# Designing a minibinder against a streptococcal RelE/ParE family toxin

Target, a type II toxin-antitoxin system RelE/ParE family toxin from Streptococcus: MDRYKVELAPEVFEQIQSIKNYITVVLQSLVNADRTVERIFDDLERLELFPERGFDADEKVGVQLSKHVKSRGISISKGSYLAFYTIKEDEKLVYVTHLVSSKSDYASLFKL

Starting binder, 69 residues: DDDDDEILSKLDKMMRAVYRMAVAKRKEARENGVSESVVKILNFIESFLFSFFVKLMRFYIREREEEEE

This is the structural model for those sequences.
Amino acid sequence: MDRYKVELAPEVFEQIQSIKNYITVVLQSLVNADRTVERIFDDLERLELFPERGFDADEKVGVQLSKHVKSRGISISKGSYLAFYTIKEDEKLVYVTHLVSSKSDYASLFKL
Amino acid sequence: DDDDDEILSKLDKMMRAVYRMAVAKRKEARENGVSESVVKILNFIESFLFSFFVKLMRFYIREREEEEE
Repeated sequence: MDRYKVELAPEVFEQIQSIKNYITVVLQSLVNADRTVERIFDDLERLELFPERGFDADEKVGVQLSKHVKSRGISISKGSYLAFYTIKEDEKLVYVTHLVSSKSDYASLFKL
Repeated sequence: DDDDDEILSKLDKMMRAVYRMAVAKRKEARENGVSESVVKILNFIESFLFSFFVKLMRFYIREREEEEE
């Protein structure tokens, strides 16, 4: 069984930190923030196996998210977020480029 | 080039490991009766480290992009 290396863009780490800060400060629960971030990491790390299962992220968003390569997506953290990623097959690398709230108007972030 | 890619891969692994270790340490501290105020201070320290690592990742990504041009 082939395993892919999963790497996260700095923007993804920033979004994870933003999620953690929201739950810690606004929802007043560092415990739940920690559980949520661990679940996000666990779900992203599962892309090590069968990353081709993801949906067509470019079509869902309505623009091409990454230059030169198609993006795929998965729903993570019990459906709360979408992660968009690319696959470099020759390097066996999954590069997670974006993490967005499933309920946000995320398509508007990629206009231009 | 290959050196920048290796550094970025190690930073990615390190950031995830640091976060998981910090969560485990906060849980352990609570079990040992450490006050929530101290636990929150530890959390703020982790947040500074996380921000630093993100800046370092962006630096090496810029270095890699400039070398490819």

The site is mostly helical. The target's Phe13, Ile16, Val37 and Phe41 form a hydrophobic patch, bordered by Lys20 and the acidic Asp34, Glu38, Asp42 and Glu45. The binder's first helix lies across this patch, and its second runs past the target's Gln17, Glu14 and Pro10.

All structures and binding effects here are predictions, not measurements, and may be mistaken. Each trial is made on the baseline, the best design so far.

## Trial 1: V23A

The binder's Val23, in the first helix, rests against the target's Asp34 and Glu38. With alanine there, the design is a better predicted binder and becomes the baseline. Ala23 touches only Asp34. A branched hydrophobic group probably fits poorly against these carboxylates, while alanine takes less room and favors a helix.

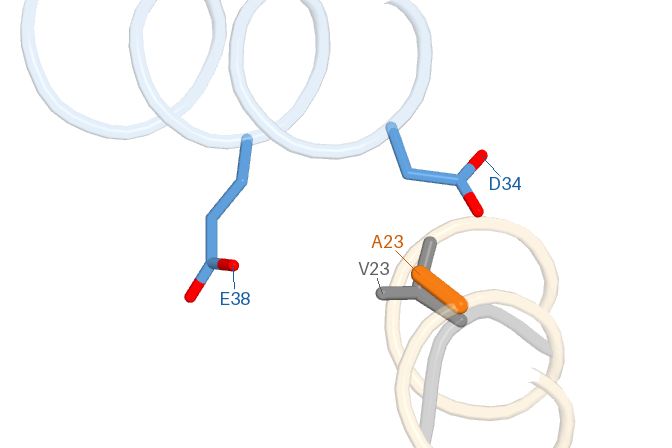
V23A beside the target's Asp34 and Glu38, with the old side chain gray, the new one orange and target residues blue. Each close-up shows one of several predicted models, with close polar atoms joined by dashes; only those that persist from model to model count as bonds in the text.

## Trial 2: Y19H and I61E

In the baseline, the binder's Tyr19 hydrogen-bonds to the target's Gln17 and lies against Lys20, Val37 and Phe41. The binder's Ile61, in the second helix, touches the target's Pro10. Predicted binding is about the same, so the baseline stays. His19 meets the target's Asp34, Val37 and Phe41 but gives up the hydrogen bond, while Glu61 keeps Pro10 and bonds to the target's Tyr95. Both changes may be neutral, or they may offset each other.

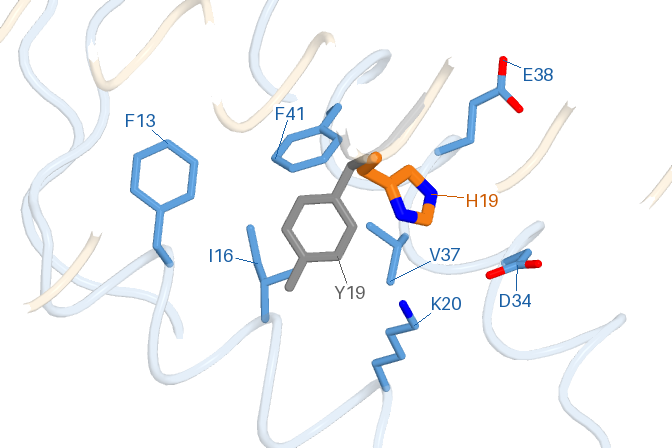
Y19H with the target's Lys20, Asp34, Val37 and Phe41.

## Trial 3: R26K and R30Y

The binder's Arg26 forms a salt bridge with the target's Asp34, touches Leu30 and sits near the similarly charged Lys20. Its neighbor Arg30 touches the target's Val31. The pair of changes makes a poorer predicted binder and is dropped. Lys26 keeps the salt bridge but loses Leu30, as does the binder's Asn43, although Tyr30 reaches both Leu30 and Val31. Altered packing around Leu30 may be the cost, but this trial cannot separate the changes.

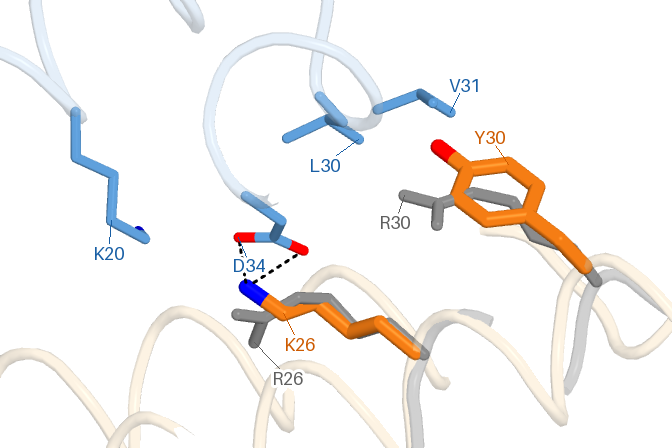
R26K and R30Y with the target's Lys20, Leu30, Val31 and Asp34.

## Trial 4: R58G

From the second helix, the binder's Arg58 covers the target's Pro10 and Glu11 and forms salt bridges with Glu11 and Glu14. The glycine variant is a poorer predicted binder and is set aside. Gly58 only grazes Pro10, and the binder's Glu46 also loses its salt bridge to the target's Lys20. Removing the side chain uncovers this surface, and glycine probably weakens the helix too.

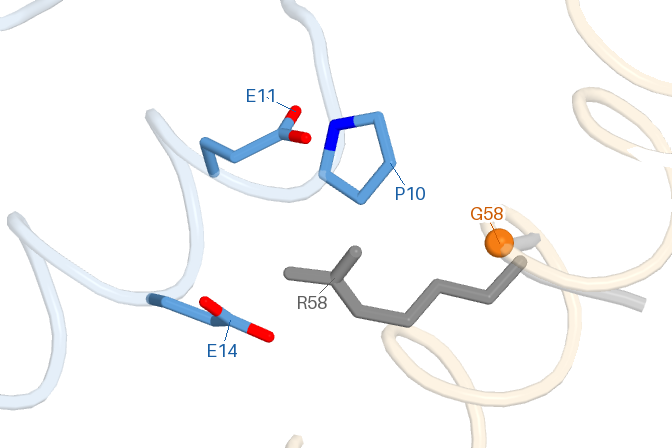
R58G near the target's Pro10, Glu11 and Glu14.

## Trial 5: Y19V

Valine replaces the binder's Tyr19, which contacts the target's Gln17, Lys20, Val37 and Phe41. The result is neither a better nor a poorer predicted binder, and tyrosine stays. Val19 reaches only Phe41, while the binder's Arg20 gains a salt bridge to the target's Glu38. That bridge may compensate, or the tyrosine's wider contacts may be worth less than they appear.

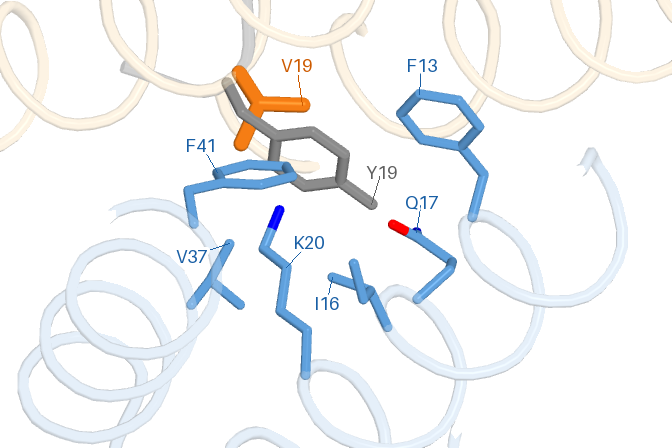
Y19V with the target's Gln17, Lys20, Val37 and Phe41.

## Trial 6: R58Y

The binder's Arg58, lying over the target's Pro10 and paired with Glu11 and Glu14, becomes tyrosine. Predicted binding holds roughly level, and the baseline is kept. Tyr58 lies against the same residues and hydrogen-bonds to Glu14, and the binder's Arg20 again pairs with the target's Glu38. Compared with glycine, this suggests that a substantial side chain matters more here than a positive charge.

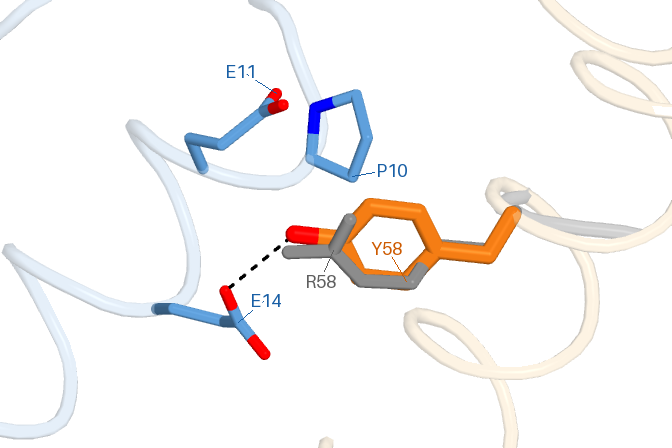
R58Y beside the target's Pro10, Glu11 and Glu14.

## Trial 7: Y19F and R26K

The binder's Tyr19 loses the hydroxyl that bonds to the target's Gln17, and Arg26, which meets the target's Asp34 and Leu30, becomes lysine. This is a comparable predicted binder, so neither change is adopted. Phe19 retains the target's Lys20, Val37 and Phe41, and Lys26 again keeps Asp34 but loses Leu30. The hydroxyl seems dispensable, though a gain at one position could hide a loss at the other.

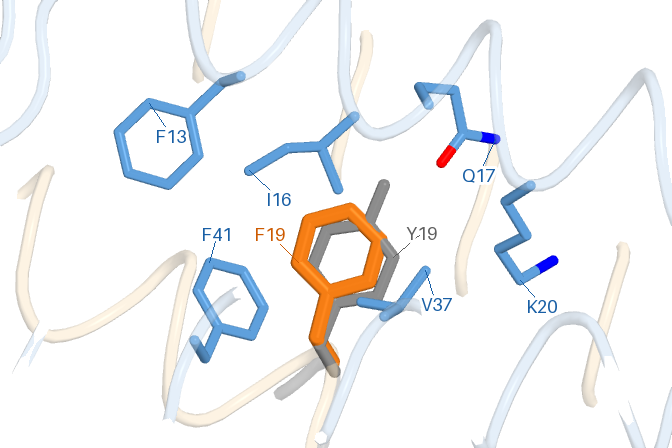
Y19F among the target's Gln17, Lys20, Val37 and Phe41.

## Trial 8: A23L and R30A

The binder's Ala23 touches the target's Asp34, and its Arg30 touches the target's Val31. Changing both gives a far poorer predicted binder, which is discarded. Leu23 presses against Asp34 and Glu38, and Ala30 has no lasting hold on the target. A new salt bridge from the binder's Lys27 to Glu38 does not rescue the design. Hydrophobic bulk against the acids is a plausible cause, but losing Arg30 may also matter.

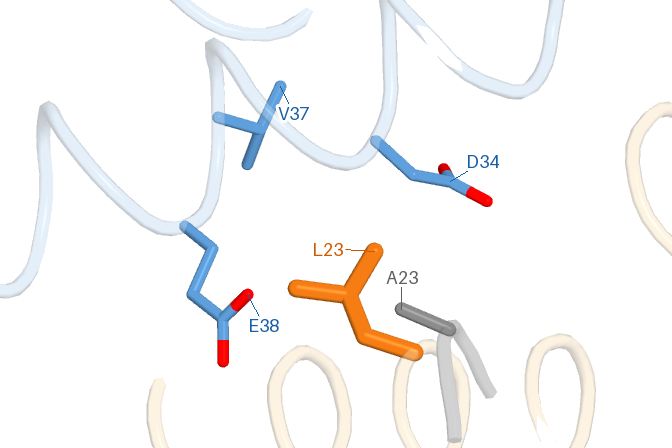
A23L with the target's Asp34, Val37 and Glu38.

## Trial 9: A23R

Arginine takes the place of the binder's Ala23, next to the target's Asp34. A poorer predicted binder results, and alanine is retained. Arg23 touches the target's Asp34 and Glu38 without forming a salt bridge to either, although the binder's Arg20 gains one to Glu38. Valine, leucine and arginine designs all trail alanine, which suggests that space is tight here even for a complementary charge.

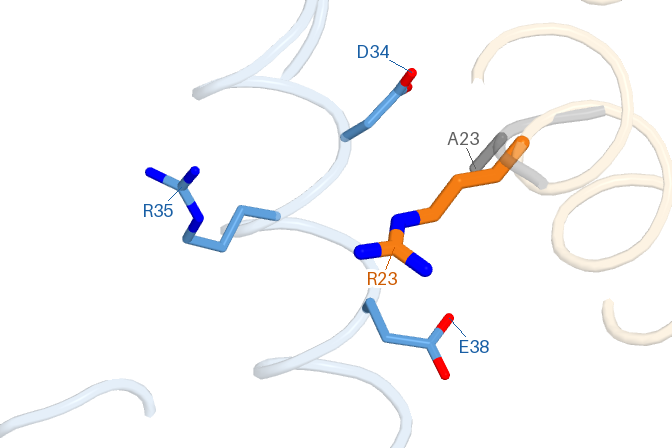
A23R near the target's Asp34, Arg35 and Glu38.

## Trial 10: D12N and Y19F

The binder's Asp12 touches the target's Glu7 and Phe13 and hydrogen-bonds to the backbone of Leu8. The binder's Tyr19 spans the target's Gln17, Lys20, Val37 and Phe41. Together the changes yield a better predicted binder, and both enter the baseline.

Asn12 keeps the backbone bond and adds packing with Leu8, while Phe19 extends to the target's Ile16. The binder's Arg16 loses its contact with Leu8 and its salt bridge to the target's Glu45. Removing a negative charge beside Glu7 may help, as may a fully nonpolar ring in the hydrophobic patch. Neither change is tested alone, so the credit belongs to the pair.

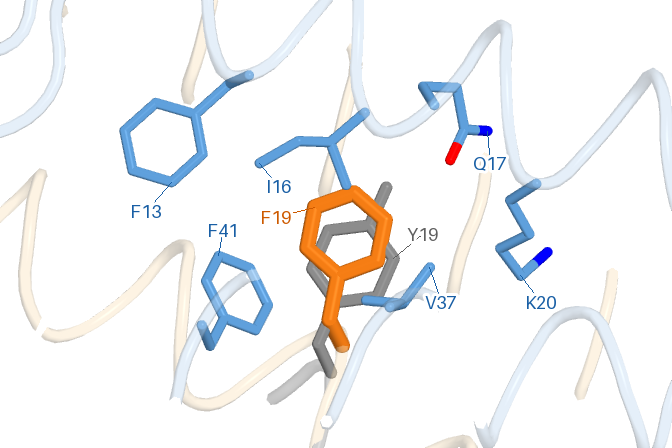
Y19F with the target's Ile16, Gln17, Lys20, Val37 and Phe41.

## Trial 11: R16V and L42I

The binder's Arg16 lies against the target's Phe13 and Phe41 and hydrogen-bonds to the backbone of Val6. The binder's Leu42, in the second helix, makes no consistent target contact. This design is a better predicted binder and takes over as the baseline. Val16 gives up the hydrogen bond but keeps both phenylalanines, and the binder's Ala23 now also touches the target's Glu38. A compact hydrophobe may suit these rings better than an arginine without its salt bridge. Ile42 stays off the interface but could contribute through the binder's fold.

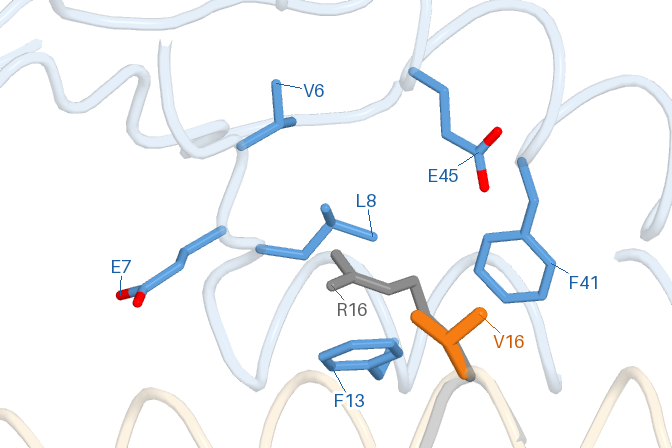
R16V with the target's Val6, Phe13, Phe41 and Glu45.

## Trial 12: K13R and I61E

The binder's Lys13 has no persistent partner on the target, and its Ile61 touches the target's Pro10. Little changes in predicted binding, so the baseline stands. Arg13 also finds no partner, and Glu61 again keeps Pro10 and hydrogen-bonds to the target's Tyr95. That bond has now appeared twice without a gain, perhaps because it merely replaces bonds to water.

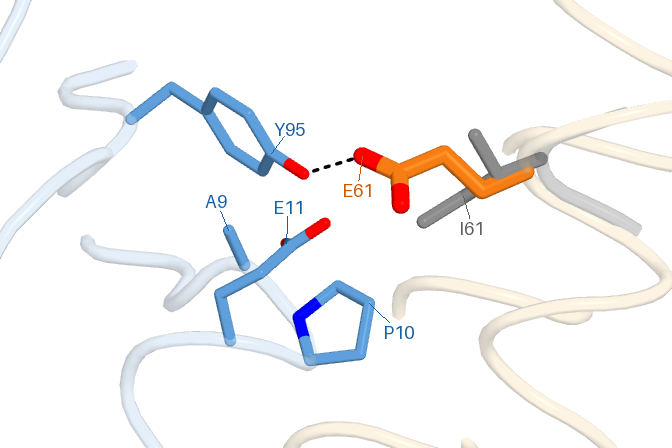
I61E beside the target's Pro10 and Tyr95.

## Trial 13: L8I and R26K

The binder's Leu8 makes no regular contact with the target, whereas its Arg26 engages the target's Asp34 and Leu30. The combination is a poorer predicted binder and is not kept. Ile8 just brushes the target's Glu7, and Lys26 once more loses Leu30. The binder's Phe19 also loses the target's Ile16 and Gln17, and its Arg20 loses Phe41, suggesting that the first helix sits less snugly.

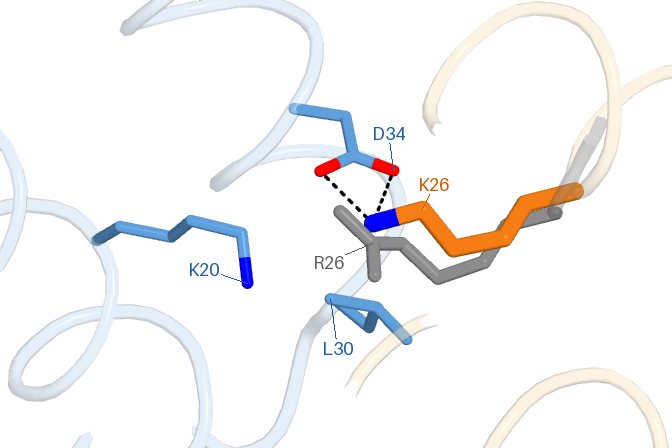
R26K with the target's Lys20, Leu30 and Asp34.

## Trial 14: R20P

In the middle of the first helix, the binder's Arg20 touches the target's Phe41 and forms salt bridges with Asp42 and Glu45. Proline makes this a far poorer predicted binder, and arginine stays. Pro20 retains only Phe41, and more distant contacts also go, including the salt bridge from the binder's Glu46 to the target's Lys20. Proline cannot donate a backbone hydrogen bond, so helix distortion probably adds to the loss of charge pairing.

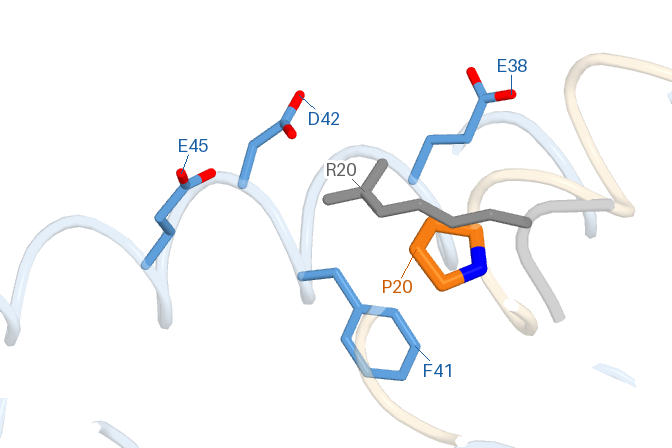
R20P near the target's Phe41, Asp42 and Glu45.

## Trial 15: R58F and R64K

The binder's Arg58 touches the target's Pro10 and pairs with Glu11 and Glu14, while its Arg64 has no stable target contact. The variant is an equivalent predicted binder, leaving the baseline in place. Phe58 covers the same target residues without salt bridges, and Lys64 lies near the target's positively charged Lys88. Ring packing may make up for the lost charge pairs.

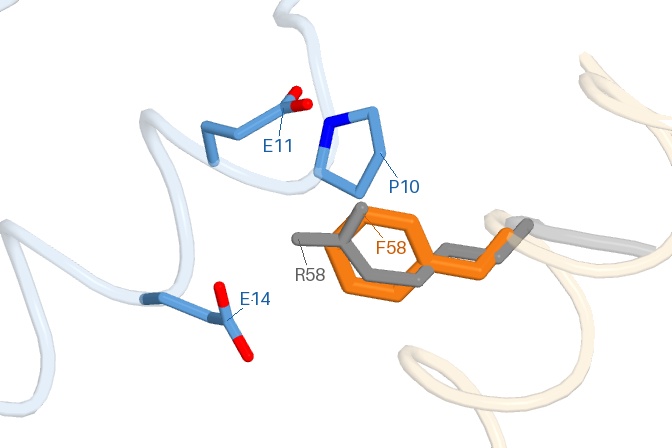
R58F with the target's Pro10, Glu11 and Glu14.

## Trial 16: L8I

The binder's Leu8, which stays clear of the target, is the only residue changed. Predicted binding is essentially unaltered, and leucine remains. Ile8 makes only a glancing contact with the target's Glu7. The loss in trial 13 therefore points to R26K, alone or in combination with L8I.

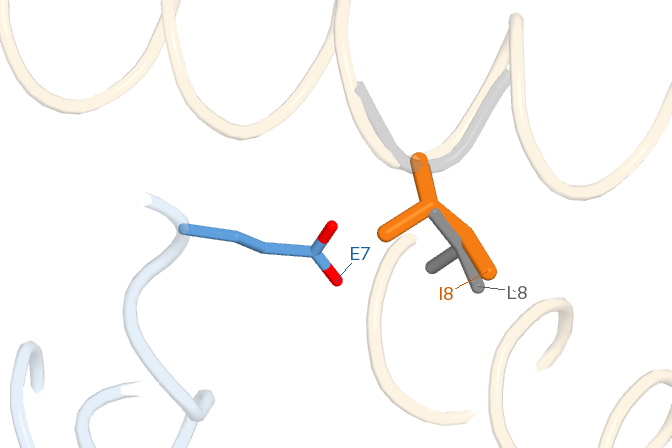
L8I beside the target's Glu7.

## Trial 17: R58F

Phenylalanine alone replaces the binder's Arg58, which meets the target's Pro10, Glu11 and Glu14. It gives a similar predicted binder, so the baseline is unchanged. Phe58 lies against the same residues, and the binder's Val54 shifts its contact from Glu14 to Pro10. As with tyrosine, covering this surface appears to be enough.

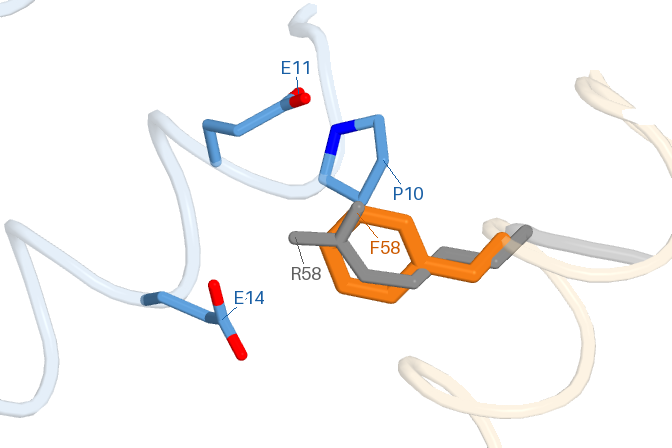
R58F against the target's Pro10, Glu11 and Glu14.

## The final design

The best design comes from trial 11 and carries D12N, R16V, Y19F, V23A and L42I. It is a far better predicted binder than the start, with a confidently modelled interface.

Final sequence: DDDDDEILSKLNKMMVAVFRMAAAKRKEARENGVSESVVKIINFIESFLFSFFVKLMRFYIREREEEEE

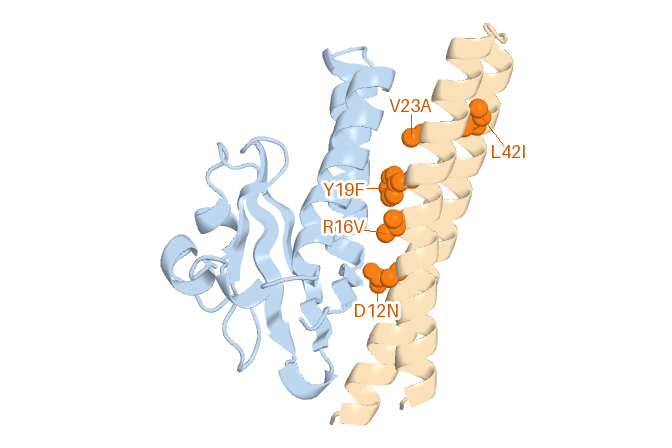
The whole final complex, with the target pale blue, the binder pale orange and side chains that differ from the start as orange spheres.

## What this target wants from a binder

The predictions favor a nonpolar center on the binder's first helix, with Val16 against the target's Phe13 and Phe41, and Phe19 across Ile16, Val37 and Phe41. A neutral Asn12 bonds to the target's backbone beside Glu7. These choices improve the design only as parts of paired changes, and position 19 tolerates smaller residues.

Along the target's acidic border, the predictions favor alanine at binder position 23, Arg20 paired with the target's Asp42 and Glu45, and Arg26 reaching both Asp34 and Leu30. Both designs that replace the binder's Arg30 fare worse, though each carries another change.

On the second helix, the binder's Phe50 and Met57 cover the target's Phe13, and its Glu46 pairs with Lys20, but none is varied. Position 58 appears to need a large side chain over the target's Pro10, Glu11 and Glu14, with arginine, tyrosine and phenylalanine serving about equally.

The predictions argue against bulk at binder position 23, proline at 20, glycine at 58 and, less firmly, lysine at 26.